The target is the CRISPR-associated endonuclease Cas2 from Stenotrophomonas, or possibly one domain of it, with the sequence MALFLVSYDIIEGNSYDAIIDELKRLGAVRTQRSTYFASVTTDSAPGFLQHLKKFVDPEDRLMVIKLTEKPAHTVGLKGTNAWLEEHFG

The starting binder is a nanobody of 125 residues, with the sequence QVQLVESGGGVVQTGDSLMLSCTVSGHTSSIYWAGWFRQTPRKQREFVAAITDTGVITIYGNSVKGRFTVSRDNAKNMVYLRMNSLKPEDTAVYFCAVTRNPRSDVYTRDDYDYWGQGTQVTVSS

Residues are numbered sequentially along each chain, not by an antibody convention. The site on the target includes the helical residues Ala18, Arg25, Gly47, Phe48, His51, Lys54 and Phe55, the strand residue Val40, and the loop residues Thr41 and Thr42. The nanobody meets it with all three of its binding loops, CDR1, CDR2 and CDR3. Every structure and outcome described here is computed, and none is measured. Each trial edits the baseline, which is the best design so far.

The first trial changes arginine 103 to glutamine and valine 106 to glutamate, both in CDR3. The variant is predicted to bind much less tightly than the baseline. Arg103 lies against the target's Ala18 and Phe55 and hydrogen-bonds to the backbone of Lys54, while Val106 rests on the target's Arg25. The variant cannot be placed reliably on the target. Glutamine lacks the reach and charge of arginine, and glutamate replaces a hydrophobic surface with an acid, but their effects cannot be separated.

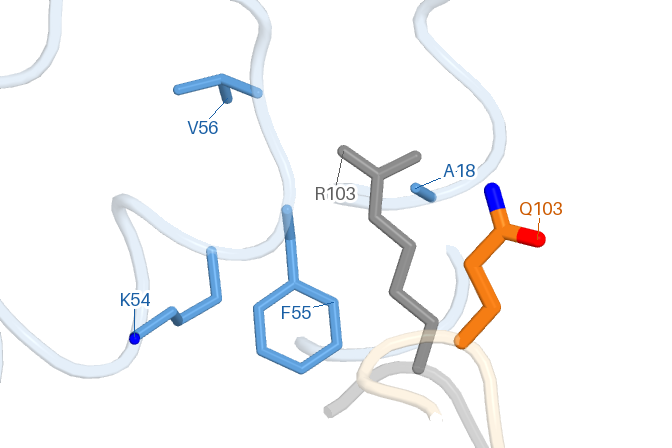
Arginine 103 to glutamine, laid onto the baseline pose near the target's Ala18, Lys54 and Phe55, with the old side chain gray, the new one orange and target residues blue. Here and below, any dashes link polar atoms that lie close in one sampled model; the text follows the consensus of the predictions, so the two can differ.

The binder is next altered in CDR2, from glycine 55 to alanine. Its predicted grip stays about as it was. Neither residue makes steady contact with the target, and although the neighboring Val56 loses its backbone hydrogen bond to the target's Thr41, the added methyl group seems tolerated. The baseline keeps glycine.

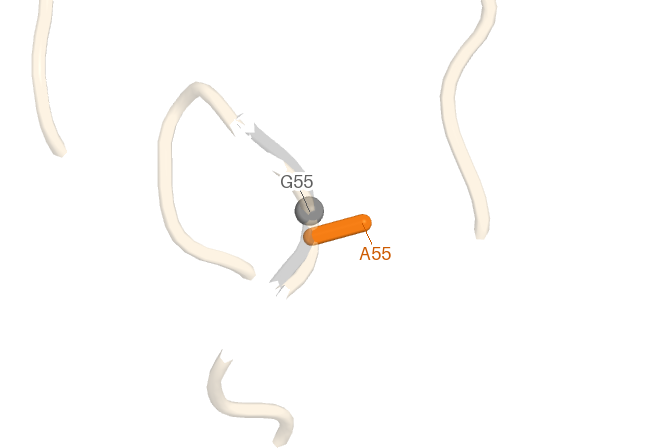
Glycine 55 to alanine, with no target residue close enough to be drawn.

If proline 102 is changed to threonine, binding is expected to weaken sharply. This CDR3 proline packs against the target's Lys54, and the variant has no dependable pose. A proline ring both offers a nonpolar surface and restricts the backbone, so threonine may sacrifice the contact along with the loop shape that presents the adjacent Arg103.

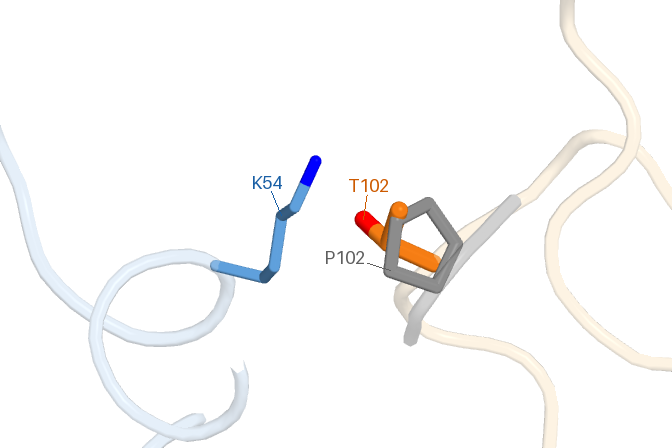
Proline 102 to threonine, laid onto the baseline pose beside the target's Lys54.

A variant combining valine 56 to isoleucine with proline 102 to valine is predicted to bind less tightly than the baseline. Val56, in CDR2, sits against the target's Thr42 and Gly47, with its backbone bonded to Thr41. The variant's position on the target is uncertain. Isoleucine may crowd that spot and valine cannot constrain CDR3 as proline does, though either or both could be responsible.

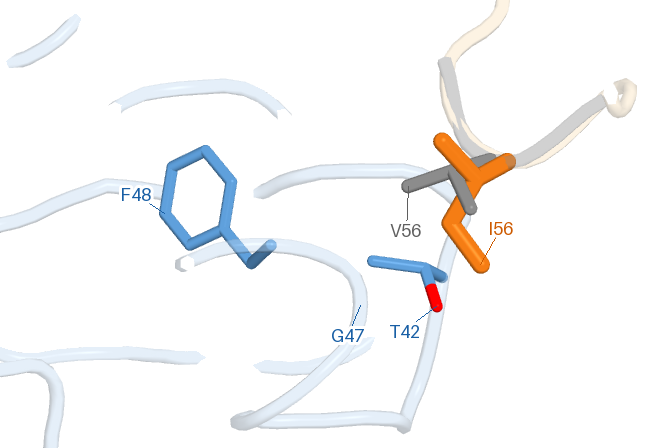
Valine 56 to isoleucine, with the target's Thr42, Gly47 and Phe48.

Changing tyrosine 32 to leucine, in CDR1, greatly loosens the modelled grip. Tyr32 hydrogen-bonds to the target's His51 and packs against both His51 and Lys54. Leucine remains hydrophobic but has neither a flat ring nor a polar tip, and no convincing complex emerges. The loss of either feature could matter.

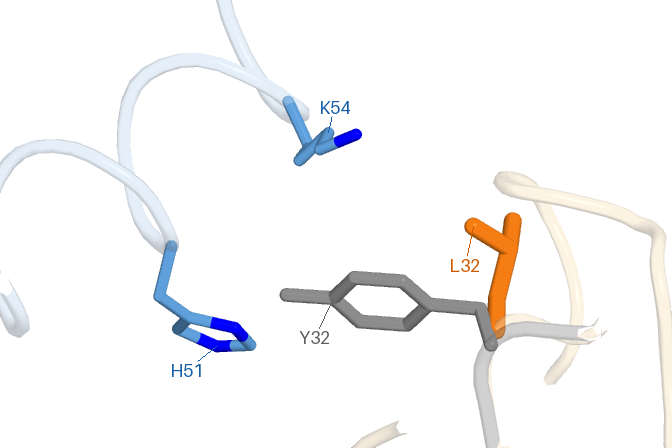
Tyrosine 32 to leucine, laid onto the baseline pose beside the target's His51 and Lys54.

If threonine 52 is changed to histidine, predicted binding falls steeply. Thr52, in CDR2, only grazes the target's His51, yet the variant finds no settled placement. The binder's Tyr32, Trp33 and Ile57 already gather around that target residue, so there may be little room for another ring.

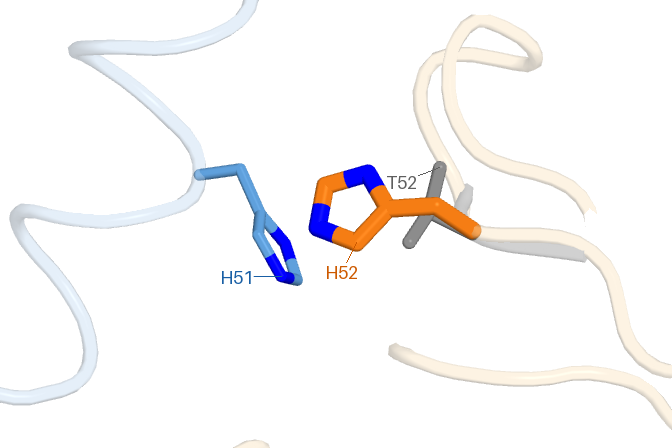
Threonine 52 to histidine, laid onto the baseline pose near the target's His51.

The next trial pairs isoleucine 57 to asparagine with tyrosine 107 to phenylalanine. The variant is predicted to bind far less tightly. Ile57, in CDR2, occupies a largely nonpolar patch formed by the target's Val40, Phe48 and His51, while Tyr107, in CDR3, leans on Arg25. The new pose is unreliable. Placing an amide against that patch is the more drastic chemical change, but this trial cannot assign the loss to it.

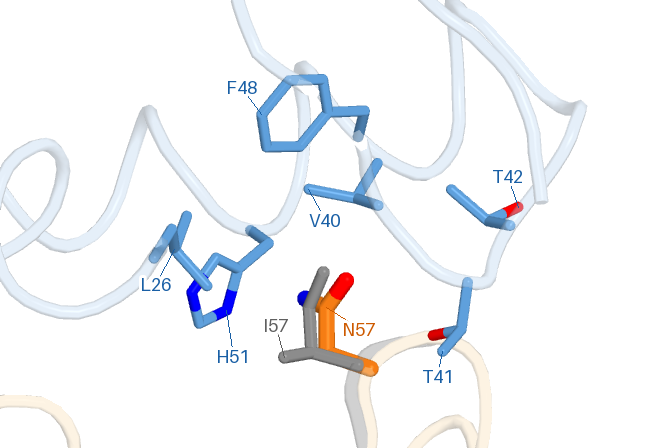
Isoleucine 57 to asparagine, laid onto the baseline pose among the target's Leu26, Val40, Phe48 and His51.

Position 32 is altered again, from tyrosine to phenylalanine. The computed grip becomes much weaker, and the binding mode is left uncertain. Phenylalanine retains the ring that lies against the target's His51 and Lys54 and lacks only the hydroxyl. Together with the leucine result, this suggests that the hydrogen bond to His51 matters and that packing alone is insufficient.

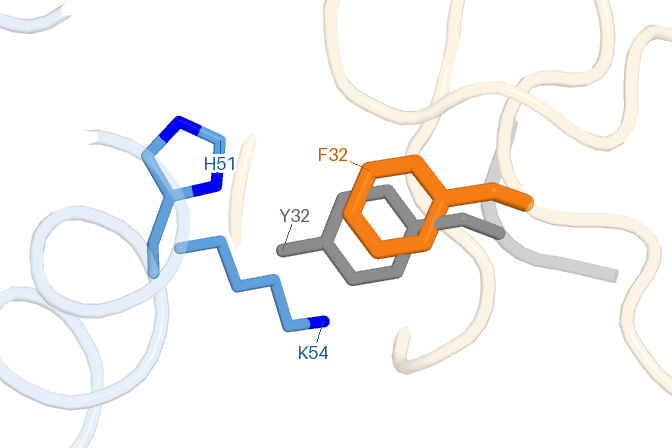
Tyrosine 32 to phenylalanine, with the target's His51 and Lys54.

If valine 106 is changed to isoleucine, binding is expected to improve. Both residues pack against the target's Arg25, but the variant also gains a hydrogen bond from the backbone of the binder's Ser104 to that arginine. The additional carbon may cover the arginine's side chain better and help settle it against CDR3. This variant becomes the baseline.

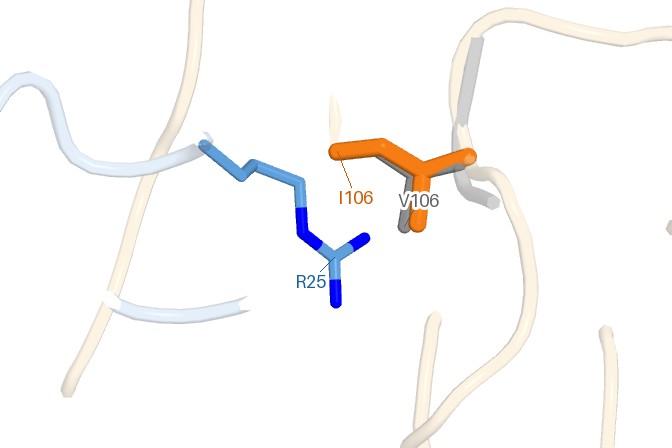
Valine 106 to isoleucine, beside the target's Arg25.

The variant with isoleucine 57 changed to threonine is predicted to bind much less tightly than the new baseline. Threonine keeps the branching next to the backbone, but it is shorter and brings a hydroxyl toward the target's Val40, Phe48 and His51. No trustworthy pose results. As a lone edit, it supports the inference that this patch needs a substantial hydrophobic side chain.

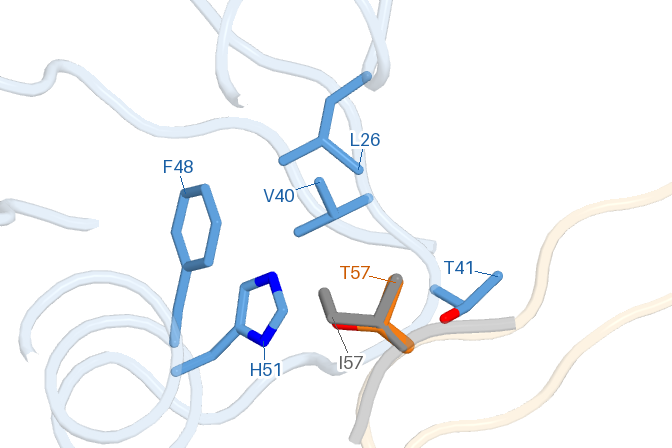
Isoleucine 57 to threonine, laid onto the baseline pose among the target's Leu26, Val40, Phe48 and His51.

The binder is then altered by two edits, tryptophan 33 to tyrosine and valine 56 to tyrosine. Its predicted grip is greatly loosened. Trp33, in CDR1, spans the target's Arg25 and His51. Val56 lies against Thr42 and Gly47, and in this baseline its backbone bonds to both Thr41 and the Thr42 backbone. The variant cannot be positioned with confidence. A smaller ring may span poorly at 33, or a bulky one may obstruct the approach at 56, and the pairing leaves both possibilities open.

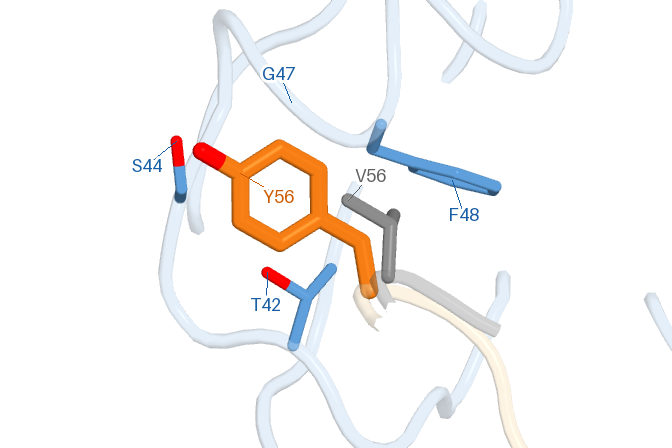
Valine 56 to tyrosine, with the target's Thr42, Ser44, Gly47 and Phe48.

If arginine 103 is changed to asparagine, binding is predicted to weaken greatly, leaving no well-defined complex. Asparagine can form hydrogen bonds, but it is probably too short to lie along the target's Ala18 and Phe55 and also reach the Lys54 backbone. It also gives up the positive charge.

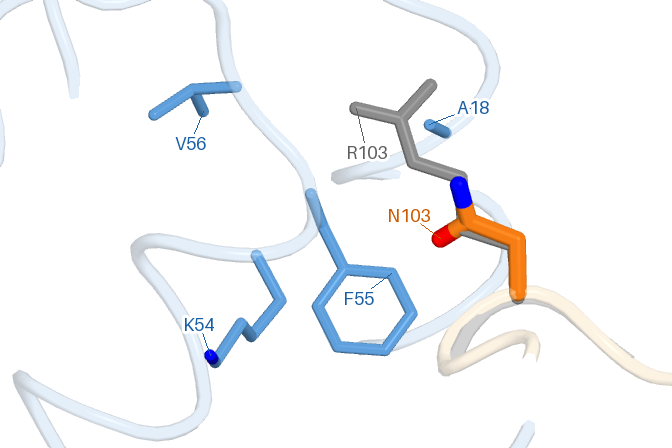
Arginine 103 to asparagine, laid onto the baseline pose near the target's Ala18, Lys54 and Phe55.

With threonine 52 changed to serine, the modelled complex is less tight than the baseline. Serine still brushes the target's His51, but two contacts with Arg25 disappear elsewhere: the packing of the binder's Ile59 and the hydrogen bond from its Ser104 backbone. Since both a larger and a smaller residue fare worse, threonine may act as a fitted support for the surrounding loops.

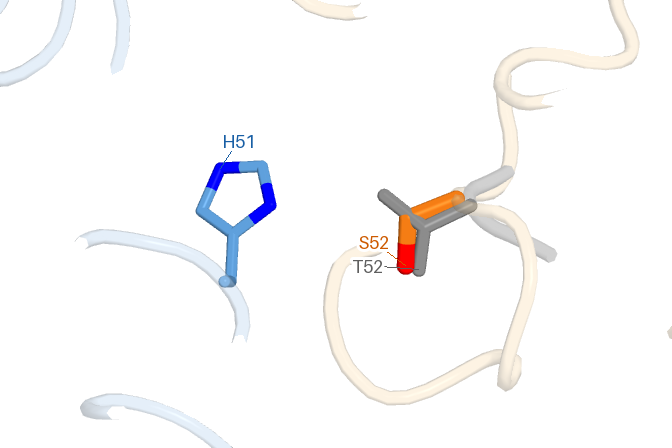
Threonine 52 to serine, near the target's His51.

Trimming arginine 103 to alanine loosens the predicted grip severely, and the pose is again in doubt. A methyl group can replace neither the long contact with the target's Ala18 and Phe55 nor the bond to the Lys54 backbone. The loss with asparagine is therefore unlikely to reflect merely a misplaced amide, and arginine itself appears to contribute.

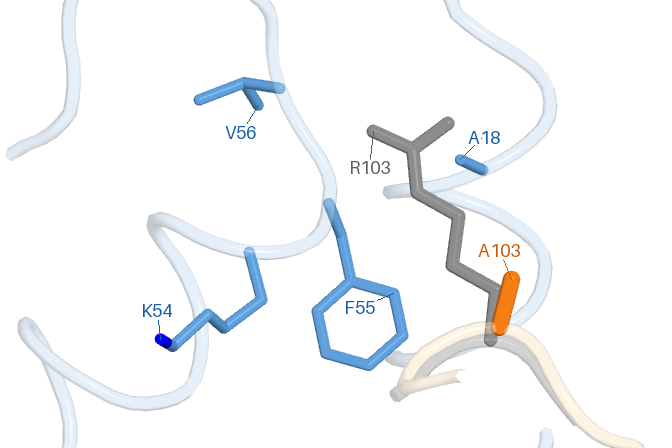
Arginine 103 to alanine, laid onto the baseline pose near the target's Ala18, Lys54 and Phe55.

If tyrosine 107 is changed to lysine, binding is expected to stay about the same. The tyrosine rests against the target's Arg25, whereas the lysine makes no lasting contact. That packing thus seems dispensable, which also makes Ile57 the likelier source of the loss when positions 57 and 107 change together. The baseline retains tyrosine.

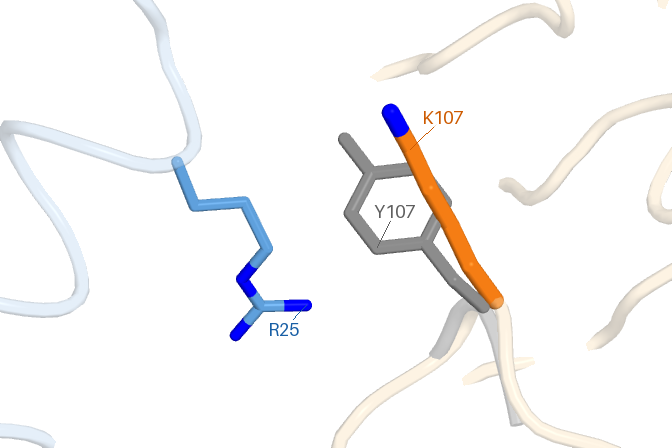
Tyrosine 107 to lysine, near the target's Arg25.

The variant with valine 56 changed to alanine is predicted to bind more tightly than the baseline. Alanine keeps the packing and the backbone-to-backbone hydrogen bond with the target's Thr42, while giving up the contact with Gly47 and the bond to Thr41. These contacts do not explain the gain, although a smaller side chain may let CDR2 sit with less strain. The edit is carried forward.

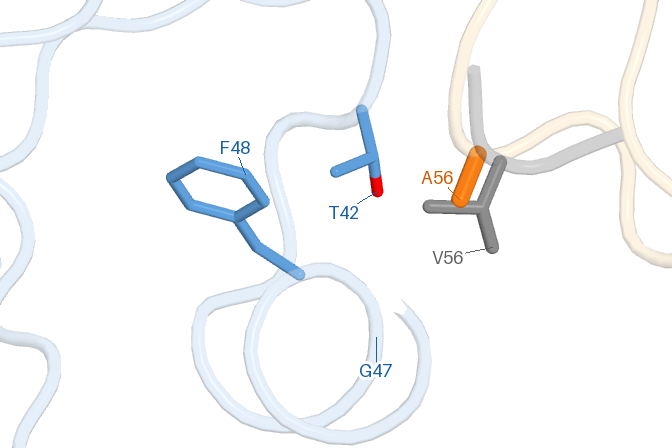
Valine 56 to alanine, with the target's Thr42, Gly47 and Phe48.

The binder is next altered in CDR2, from threonine 58 to valine. Its computed grip is essentially unchanged. Thr58 bonds to the target's Thr41 through both backbone and side chain. The similarly shaped valine keeps the backbone bond and substitutes packing for the other, while the backbone of the binder's Ala56 gains a bond to Thr41. These changes appear to balance, and threonine stays.

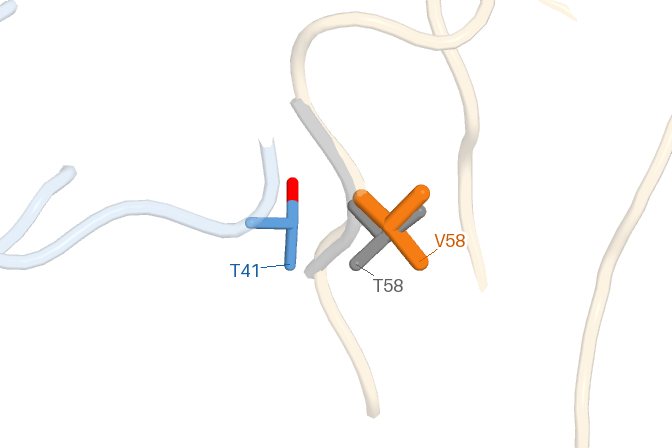
Threonine 58 to valine, beside the target's Thr41.

If alanine 56 is changed to glutamate, predicted binding weakens greatly. Glutamate preserves alanine's contacts with the target's Thr42, adds a side-chain hydrogen bond to it, and forms a backbone bond to Thr41. The contacts alone would suggest an improvement. The cost may instead lie in confining a long, charged side chain and stripping water from it, consistent with the preference for alanine over valine.

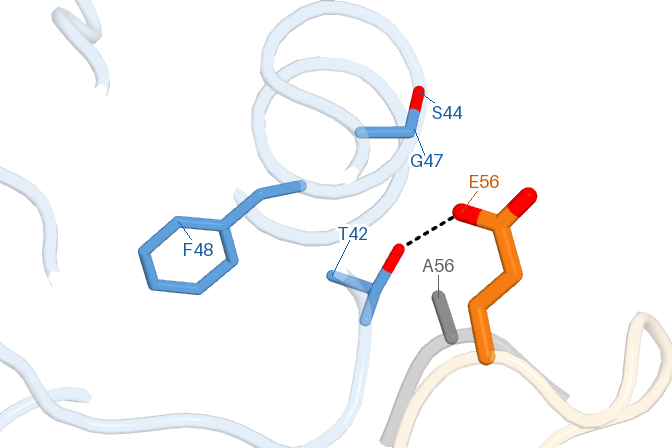
Alanine 56 to glutamate, with the target's Thr42, Ser44, Gly47 and Phe48.

A variant combining glycine 55 to alanine with isoleucine 59 to leucine, both in CDR2, is predicted to bind more tightly than the baseline. Position 55 only skims the target's Thr41 before and after, and leucine packs against Arg25 as isoleucine does. The backbone of the binder's Pro102 gains a hydrogen bond to Arg25, perhaps because leucine's different branching shifts the arginine. Alanine 55 alone is neutral in an earlier background, but leucine is never tested alone, so the gain belongs to the pair. Both edits are kept.

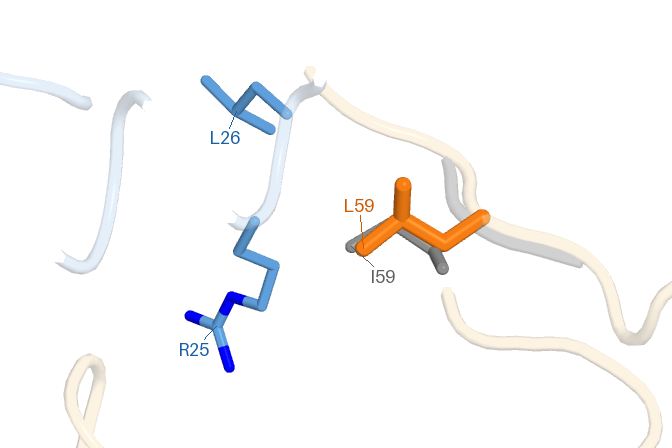
Isoleucine 59 to leucine, with the target's Arg25 and Leu26.

This last variant is the best design overall. It differs from the start by Ala55, Ala56, Leu59 and Ile106, and is predicted to bind far better, although its modelled interface is only moderately certain. Its sequence is QVQLVESGGGVVQTGDSLMLSCTVSGHTSSIYWAGWFRQTPRKQREFVAAITDTAAITLYGNSVKGRFTVSRDNAKNMVYLRMNSLKPEDTAVYFCAVTRNPRSDIYTRDDYDYWGQGTQVTVSS

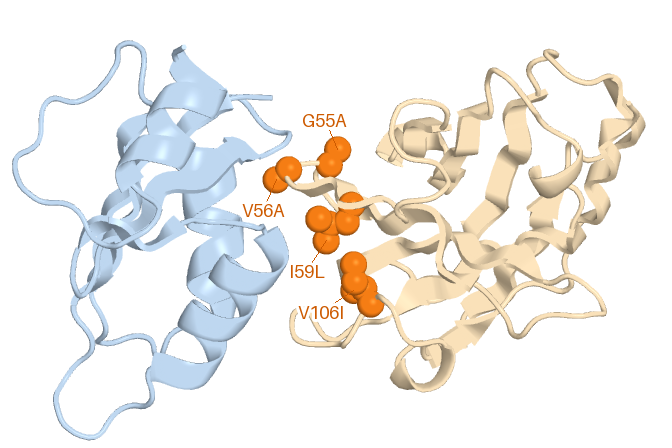
The whole final complex, with the target pale blue, the binder pale orange and the side chains that differ from the start shown as orange spheres.

The predictions favor a binder with three side-chain anchors on this target. Tyrosine at 32 supplies both a ring and a hydrogen bond for the target's His51. Isoleucine at 57 fills the hydrophobic patch of Leu26, Val40, Phe48 and His51. Arginine at 103 reaches across Ala18 and Phe55 to the Lys54 backbone. Proline at 102 and threonine at 52 appear to support this arrangement.

Around the target's Arg25, the predictions favor nonpolar packing from Trp33, Leu59 and Ile106, accompanied by backbone hydrogen bonds from Pro102 and Ser104, though the separate contributions of Trp33 and Leu59 are untested. Along the target's Thr41 and Thr42, they favor backbone bonding with a small side chain at 56. Positions 55, 58 and 107 allow some latitude. They disfavor removing the hydroxyl at 32, shorter polar residues at 57, shortening 103, replacing the proline at 102, resizing 52, and a long, acidic side chain at 56, even one that adds hydrogen bonds.